Scientist: The target is an Arf-GAP domain-containing protein from asterids, possibly just one domain of it, and the binder is a helical minibinder of 66 residues.

Target sequence: MAASRRLRELQGKPGNKVCVDCAQKNPQWASVSYGIFMCLECSGKHRGLGVHISFVRSVTMDSWSEIQLKKMESGGNDALNAYLSQHGITKETDIVAKYNTSAAAAYRDKIQALAEGRPWREPPVVKETISNSNVCESSPFSISESSSMLERILYKR

Starting binder: NIEEEIRKMFESMTPEELDEAMMKMYRQFKKTGDKELFKIFQRAYNEQREKDYKEYFRKYRHRRQQ

Modelled complex:
Amino acid sequence: MAASRRLRELQGKPGNKVCVDCAQKNPQWASVSYGIFMCLECSGKHRGLGVHISFVRSVTMDSWSEIQLKKMESGGNDALNAYLSQHGITKETDIVAKYNTSAAAAYRDKIQALAEGRPWREPPVVKETISNSNVCESSPFSISESSSMLERILYKR
Amino acid sequence: NIEEEIRKMFESMTPEELDEAMMKMYRQFKKTGDKELFKIFQRAYNEQREKDYKEYFRKYRHRRQQ
Repeated sequence: MAASRRLRELQGKPGNKVCVDCAQKNPQWASVSYGIFMCLECSGKHRGLGVHISFVRSVTMDSWSEIQLKKMESGGNDALNAYLSQHGITKETDIVAKYNTSAAAAYRDKIQALAEGRPWREPPVVKETISNSNVCESSPFSISESSSMLERILYKR
Repeated sequence: NIEEEIRKMFESMTPEELDEAMMKMYRQFKKTGDKELFKIFQRAYNEQREKDYKEYFRKYRHRRQQ
């Protein structure tokens, strides 16, 4: 199944025709972390959060893996905002504050679990859950030469 | 300077390699607590992805105008 067709179908859903974080129409940027679509300006703010909080891709300019497409299919702009609203977090909440919440972290884990076909259990309401939620990272890095240089830089500090 | 070294390293990477490197850096940050190094990597990553997107737009805009 071509990535462009799957993304186009998702973009056609009413909730996805408006940026998840503002009123801009027809968003062409995405965060696979939450399965959401956002405008160019909001995508820049998401990139500032860090890849561990929001992993941004362009609908048109990036290539898309199967797991990334499954994450997008597991999410949706309305679904994220409904979930955050249950935790007192509105769509208009500042992006840095909104996505640094424990609710946002729980939602990232939900998307990862759904995309992998794993069951997901909603954590206790309003309870801060700080855990090793990055256990979803399962693949080893395979680029040996790049990894070697990266390790030298990391360990020289 | 280490930021320039990181930028040069990232310039030779594909978008997929950049993403993998940045996630590896995040895991190291969790182990070491080195916020400063992580911020340097994140800034260089954001800059390189911005360059990649601008290059893509420039290339396809030119092609489309033919």

Where does the binder sit?

Colleague: Across two regions of the target. One runs from Arg47 to Ser63, mixing charged side chains with Val51, His52 and Phe55, and has Trp29 alongside. The other is a hydrophobic helical face bearing Met149, Leu150, Ile153 and Leu154. All structures and outcomes here are computed, so my verdicts reflect predicted interfaces rather than measured affinities.

Scientist: Each mutation goes into the binder's best design so far, the incumbent. How does p.Gln65Asn alter recognition of the target?

Colleague: Predicted recognition is about the same. Near the end of the binder's third helix, neither amide makes steady target contact, although the pose shifts. The starting design remains the incumbent.

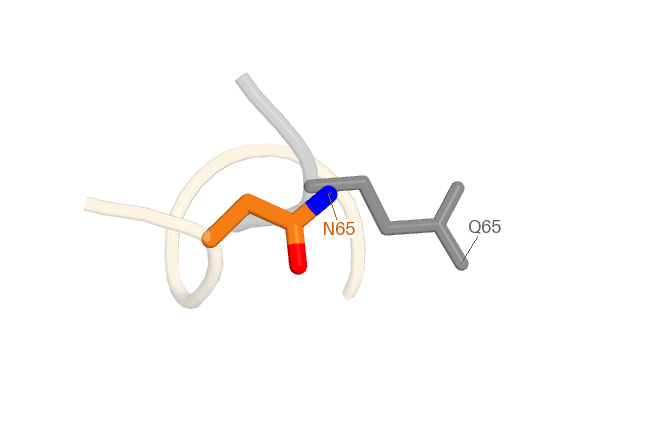
Close-up of p.Gln65Asn, old binder overlaid on the new pose, with the old side chain gray and the new orange; target residues, blue in these views, are too distant to appear. Each close-up shows one of several predicted models, with close polar atoms joined by dashes; the text follows the consensus of the predictions, so the two can differ.

Scientist: Would you call p.Arg64Leu affinity-enhancing, affinity-reducing or affinity-neutral?

Colleague: Affinity-reducing, by prediction, so it is dropped. The binder's Arg64 has no steady target partner, yet with leucine the binder cannot be placed confidently. The contacts don't explain why.

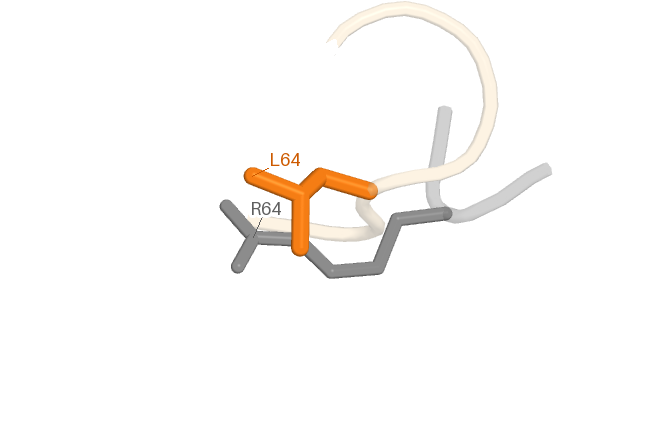
Close-up of p.Arg64Leu, with no target residue near enough to draw.

Scientist: Is binding preserved in the p.Glu17Met variant?

Colleague: No, predicted binding is reduced, and the incumbent stays. Glu17, in the binder's second helix, also lacks a steady target contact, but methionine leaves the pose uncertain. Again, no lost contact accounts for it.

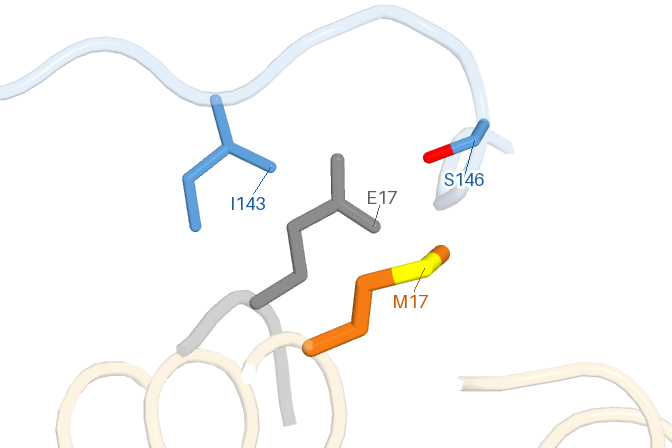
Close-up of p.Glu17Met with the target's Ile143 and Ser146.

Scientist: What does p.Met22Tyr do to recognition?

Colleague: Modelled recognition worsens. The binder's Met22 rests against the target's Val51, and tyrosine yields no reliable pose. A flexible hydrophobic chain may fit there more easily than a rigid ring. Methionine stays.

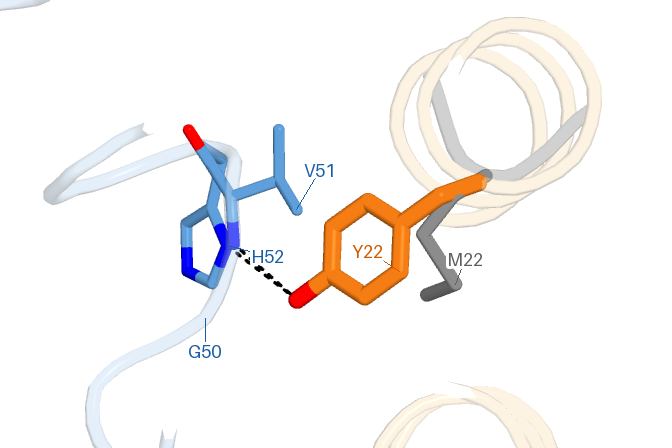
Close-up of p.Met22Tyr with the target's Gly50, Val51 and His52.

Scientist: How would you categorise p.Glu20Tyr?

Colleague: Roughly affinity-neutral in the prediction. The binder's Glu20 lies against the target's Phe141, whereas tyrosine finds no steady partner and the pose moves. That contact seems dispensable, but the mutation is not kept.

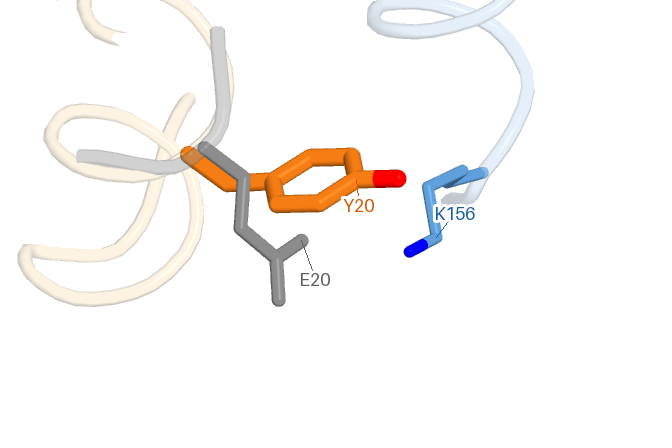
Close-up of p.Glu20Tyr, old binder overlaid on the new pose, with the target's Lys156.

Scientist: Does binding hold up with p.Tyr26Val?

Colleague: It is predicted to improve greatly, and this variant becomes the incumbent. Both side chains touch the target's His52 from the second helix, but with valine the pose shifts. The binder's Ala21 now meets the target's Leu150, its Gln28 reaches the target's Tyr155, and its Tyr53 adds the target's Ser58. I infer that the smaller side chain lets the binder settle more closely across both regions.

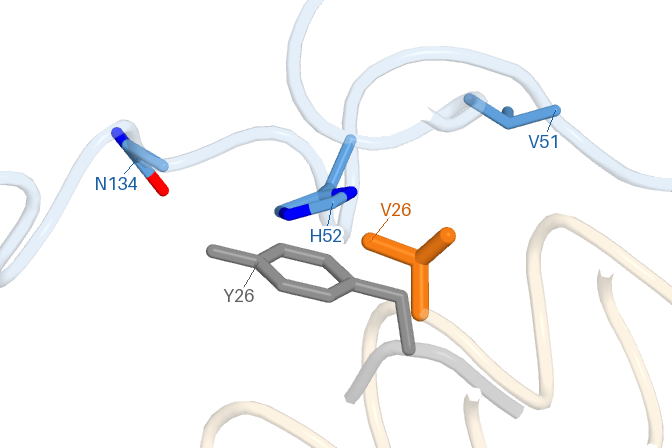
Close-up of p.Tyr26Val with the target's Val51, His52 and Asn134.

Scientist: How does p.Glu16Leu affect recognition?

Colleague: Predicted recognition worsens sharply, so glutamate stays. The binder's Glu16 hydrogen-bonds to the target's Ser63, while leucine makes no lasting contact. A hydrocarbon side chain cannot accept that bond, which plausibly contributes to the loss.

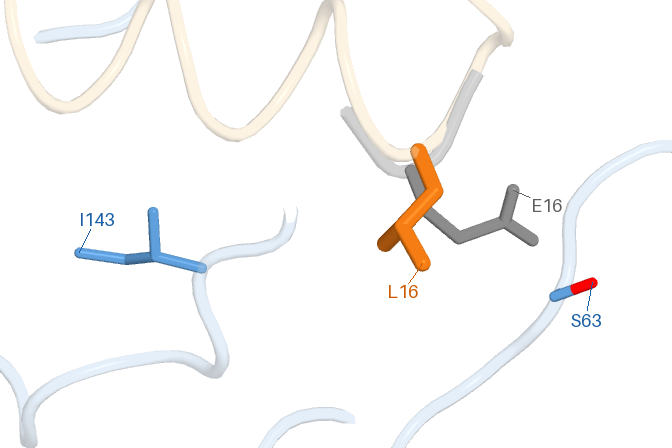
Close-up of p.Glu16Leu with the target's Ser63 and Ile143.

Scientist: Which category does p.Arg49Phe fall into?

Colleague: Strongly affinity-reducing, as computed, and it is discarded. Arg49, in the binder's third helix, forms a salt bridge with the target's Asp62 while sitting near the target's like-charged Arg57. Phenylalanine gives no dependable pose. Keeping the salt bridge probably matters more than removing the repulsion.

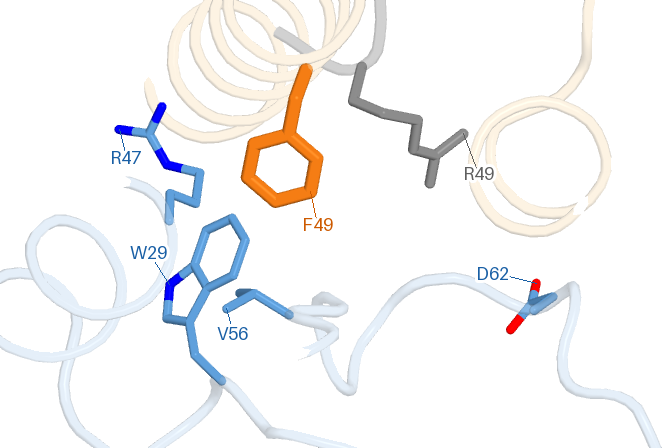
Close-up of p.Arg49Phe with the target's Trp29, Arg47, Val56 and Asp62.

Scientist: Is binding preserved with p.Asn46Trp?

Colleague: Preserved and improved, according to the prediction, making this the new incumbent. The binder's Asn46 only grazes the target's Arg47 at this stage, whereas tryptophan lies against both Arg47 and Val56. The broad indole probably covers surface that asparagine cannot reach.

Neighbouring contacts rearrange too. The binder's Phe29 gains the target's His52, and its Gln42 now packs against the target's Val51. The binder's Met23 and Tyr45 both leave Val51, with Tyr45 moving to the target's Phe55.

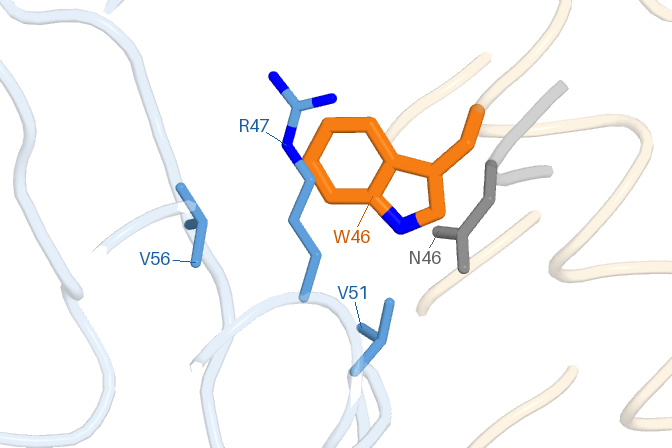
Close-up of p.Asn46Trp with the target's Arg47, Val51 and Val56.

Scientist: How does recognition respond to p.Asp19Ala?

Colleague: It is predicted to be far worse. From the second helix, the binder's Asp19 touches the target's Phe55 and pairs with the target's Arg57. With alanine, no convincing pose emerges, likely because a methyl group cannot replace that salt bridge. Aspartate stays.

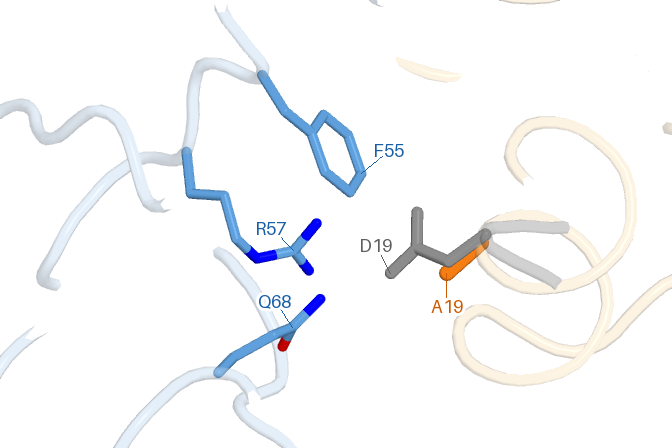
Close-up of p.Asp19Ala, variant overlaid on the earlier pose, with the target's Phe55, Arg57 and Gln68.

Scientist: Is p.Met23Tyr enhancing, reducing or neutral?

Colleague: About neutral for predicted affinity. Like the binder's Met23, tyrosine leans on the target's Phe55, and it also touches the target's Glu137 and hydrogen-bonds to its Gln68. However, the bond from the binder's Glu16 to the target's Ser63 disappears. Gain and loss may cancel, and the incumbent stands.

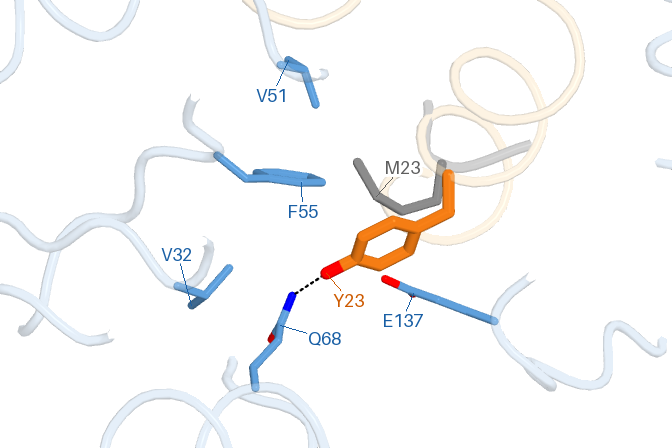
Close-up of p.Met23Tyr with the target's Val32, Val51, Phe55, Gln68 and Glu137.

Scientist: Does the p.Arg49Lys variant retain binding?

Colleague: Yes, and predicted binding improves, so it takes over as incumbent. Lysine keeps the salt bridge to the target's Asp62 and remains near its Arg57. It gives up arginine's hydrogen bond to the backbone of the target's Val56, while the binder's Trp46 gains contact with the target's Val51. Taken with the phenylalanine variant, this suggests that the position needs positive charge, and that a slimmer cation leaves its neighbours more room.

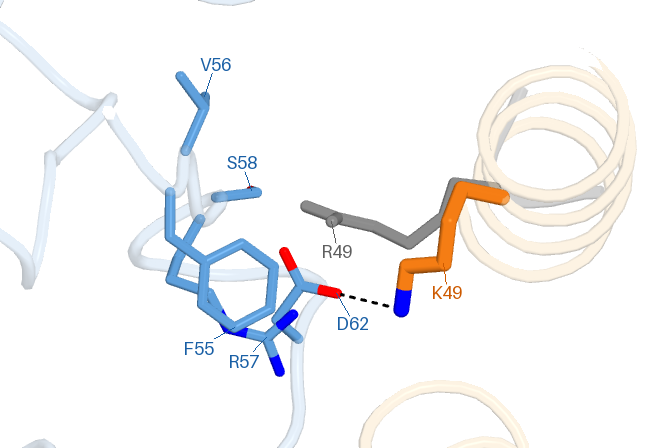
Close-up of p.Arg49Lys with the target's Phe55, Val56, Arg57, Ser58 and Asp62.

Scientist: How does p.Phe38Tyr change recognition?

Colleague: Modelled recognition is essentially unchanged, so phenylalanine stays. Both rings lie against the target's His52 from the third helix. Tyrosine adds hydrogen bonds to that histidine and to the target's backbone at Val51 and His52. Meanwhile, the binder's Gln42 and Trp46 lose their packing on Val51, and its Tyr45 leaves the target's Phe55. The new bonds seem to come at the expense of nearby fit.

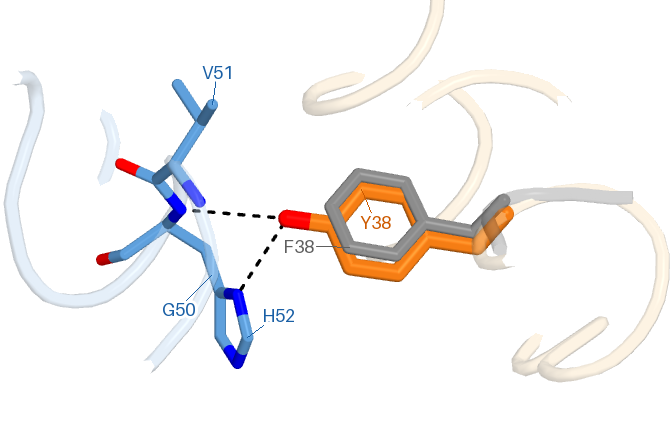
Close-up of p.Phe38Tyr with the target's Gly50, Val51 and His52.

Scientist: Where would you class p.Tyr45Leu?

Colleague: As markedly affinity-reducing in the prediction, and it is set aside. The binder's Tyr45 sits against the target's Phe55, and leucine leaves the placement doubtful. Hydrophobicity alone seems insufficient, perhaps because leucine lacks the ring's reach and flat face.

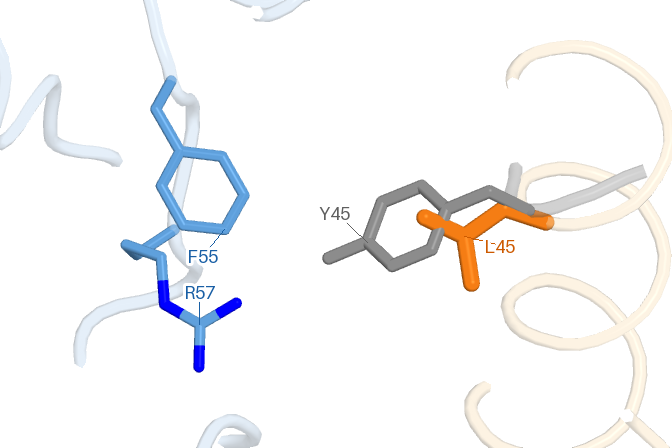
Close-up of p.Tyr45Leu, variant overlaid on the earlier pose, with the target's Phe55 and Arg57.

Scientist: Is binding maintained with p.Gln42Trp?

Colleague: No, predicted binding falls steeply. The binder's Gln42 fits against the target's Gly50 and Val51 and hydrogen-bonds to the Val51 backbone. Tryptophan produces no trustworthy pose. It probably crowds this loop and cannot reproduce the amide's bonding geometry, so glutamine is retained.

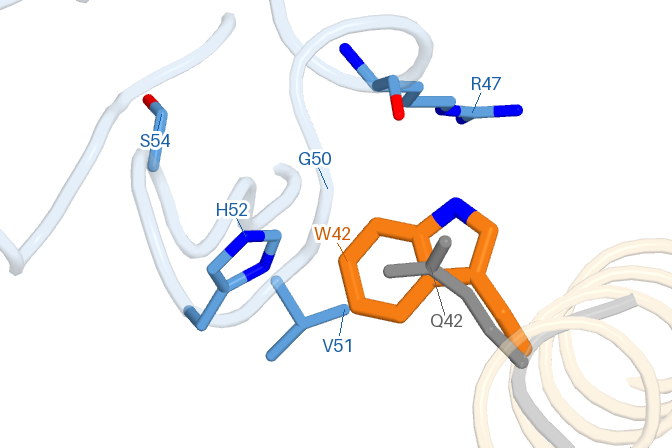
Close-up of p.Gln42Trp, variant overlaid on the earlier pose, with the target's Arg47, Gly50, Val51, His52 and Ser54.

Scientist: What happens to recognition with p.Phe38Glu?

Colleague: Computed recognition is much worse, and the incumbent holds. Glutamate replaces the ring's packing on the target's His52 with a hydrogen bond. The pose shifts, and in the binder's first helix, Ile6 and Met9 lose the target's Ile153, with Met9 also losing the target's Met149. Since tyrosine is tolerated here, the aromatic ring appears to matter more than hydrogen bonding.

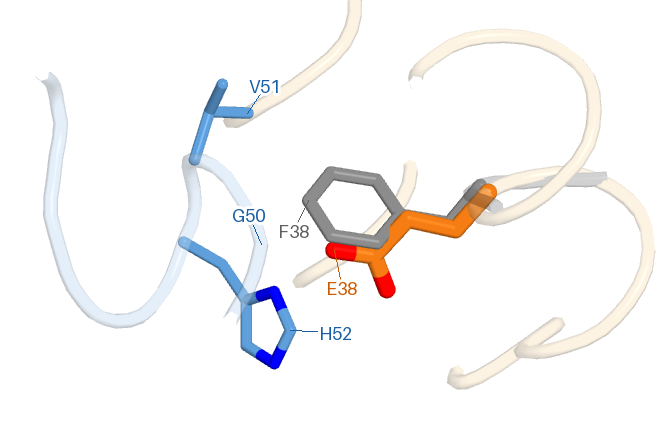
Close-up of p.Phe38Glu, old binder overlaid on the new pose, with the target's Gly50, Val51 and His52.

Scientist: What category fits p.Gly33Phe?

Colleague: Approximately affinity-neutral, as modelled. Neither residue holds a target contact from this binder loop, but the pose shifts and the first helix exchanges partners. The binder's Ile2 and Ile6 gain the target's Leu150, and Ile6 loses the target's Ile153. The binder's Met9 trades the target's Met149 and Leu150 for Leu154. These hydrophobic contacts look roughly interchangeable, and glycine stays.

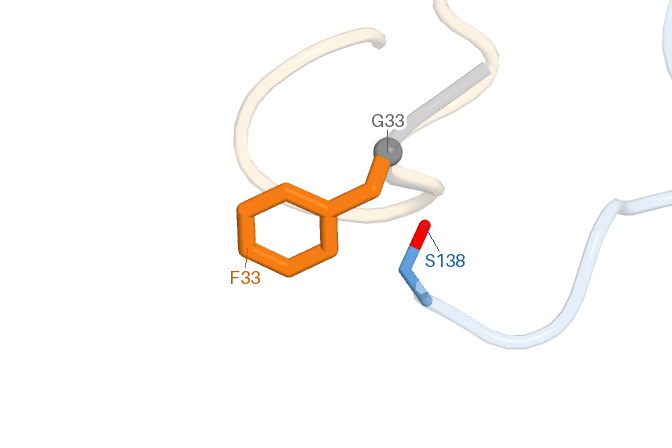
Close-up of p.Gly33Phe, old binder overlaid on the new pose, with the target's Ser138.

Scientist: Is binding preserved in the p.Tyr53Phe variant?

Colleague: No, it is predicted to be greatly reduced, so tyrosine stays. The binder's Tyr53 nestles among the target's Trp29, Ser58, Met61 and Asp62, hydrogen-bonding to Asp62. With phenylalanine the pose becomes uncertain. Only the hydroxyl is removed, which points to that bond as an anchor.

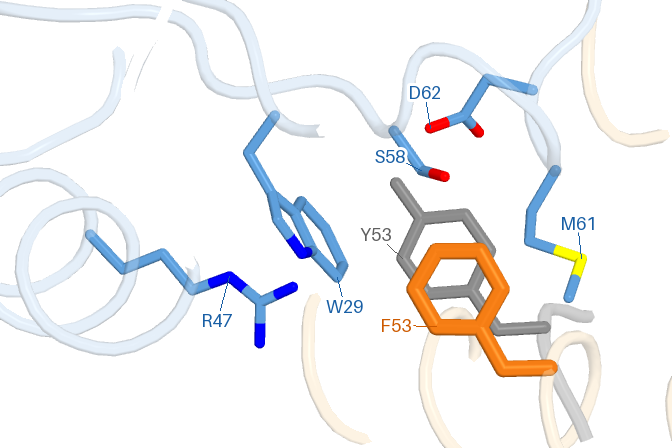
Close-up of p.Tyr53Phe with the target's Trp29, Arg47, Ser58, Met61 and Asp62.

Scientist: Which design is best overall?

Colleague: The one carrying p.Tyr26Val/p.Asn46Trp/p.Arg49Lys. It is predicted to bind far better than the starting design, with a confidently modelled interface.

Final binder: NIEEEIRKMFESMTPEELDEAMMKMVRQFKKTGDKELFKIFQRAYWEQKEKDYKEYFRKYRHRRQQ

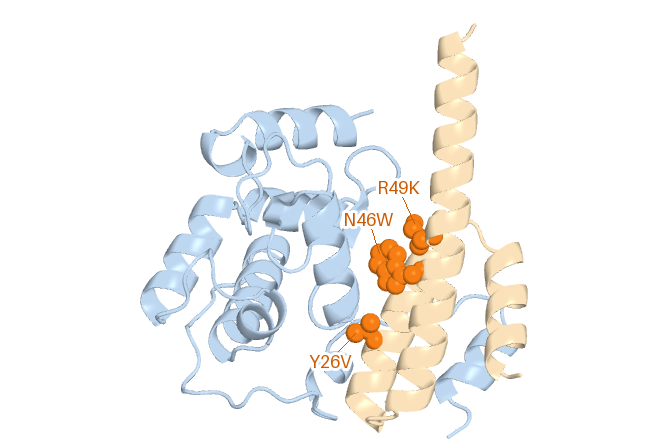
The whole final complex, target pale blue and binder pale orange, with side chains that differ from the start as orange spheres.

Scientist: So what does this target want from a binder?

Colleague: The predictions favor specific polar partners: the binder's Asp19 for the target's Arg57, its Glu16 for the target's Ser63, and its Lys49 and the hydroxyl of its Tyr53 for the target's Asp62.

Around the target's Arg47 to Val56 stretch, they favor carefully sized side chains. On the binder, that means a small valine at 26, flexible methionine at 22, glutamine at 42, aromatic rings at 38 and 45, and a broad tryptophan at 46. The target's Met149 to Leu154 face is covered by hydrophobic binder residues such as Ile2, Ile6, Met9, Met25 and Phe41, and the pairings with the first helix appear adaptable.

The predictions argue against making those polar partners nonpolar, putting bulky rings at binder positions 22, 26 or 42, or giving up the rings at 38 and 45. They also favor leaving the binder's Glu17 and Arg64 charged, even though neither has a steady target contact.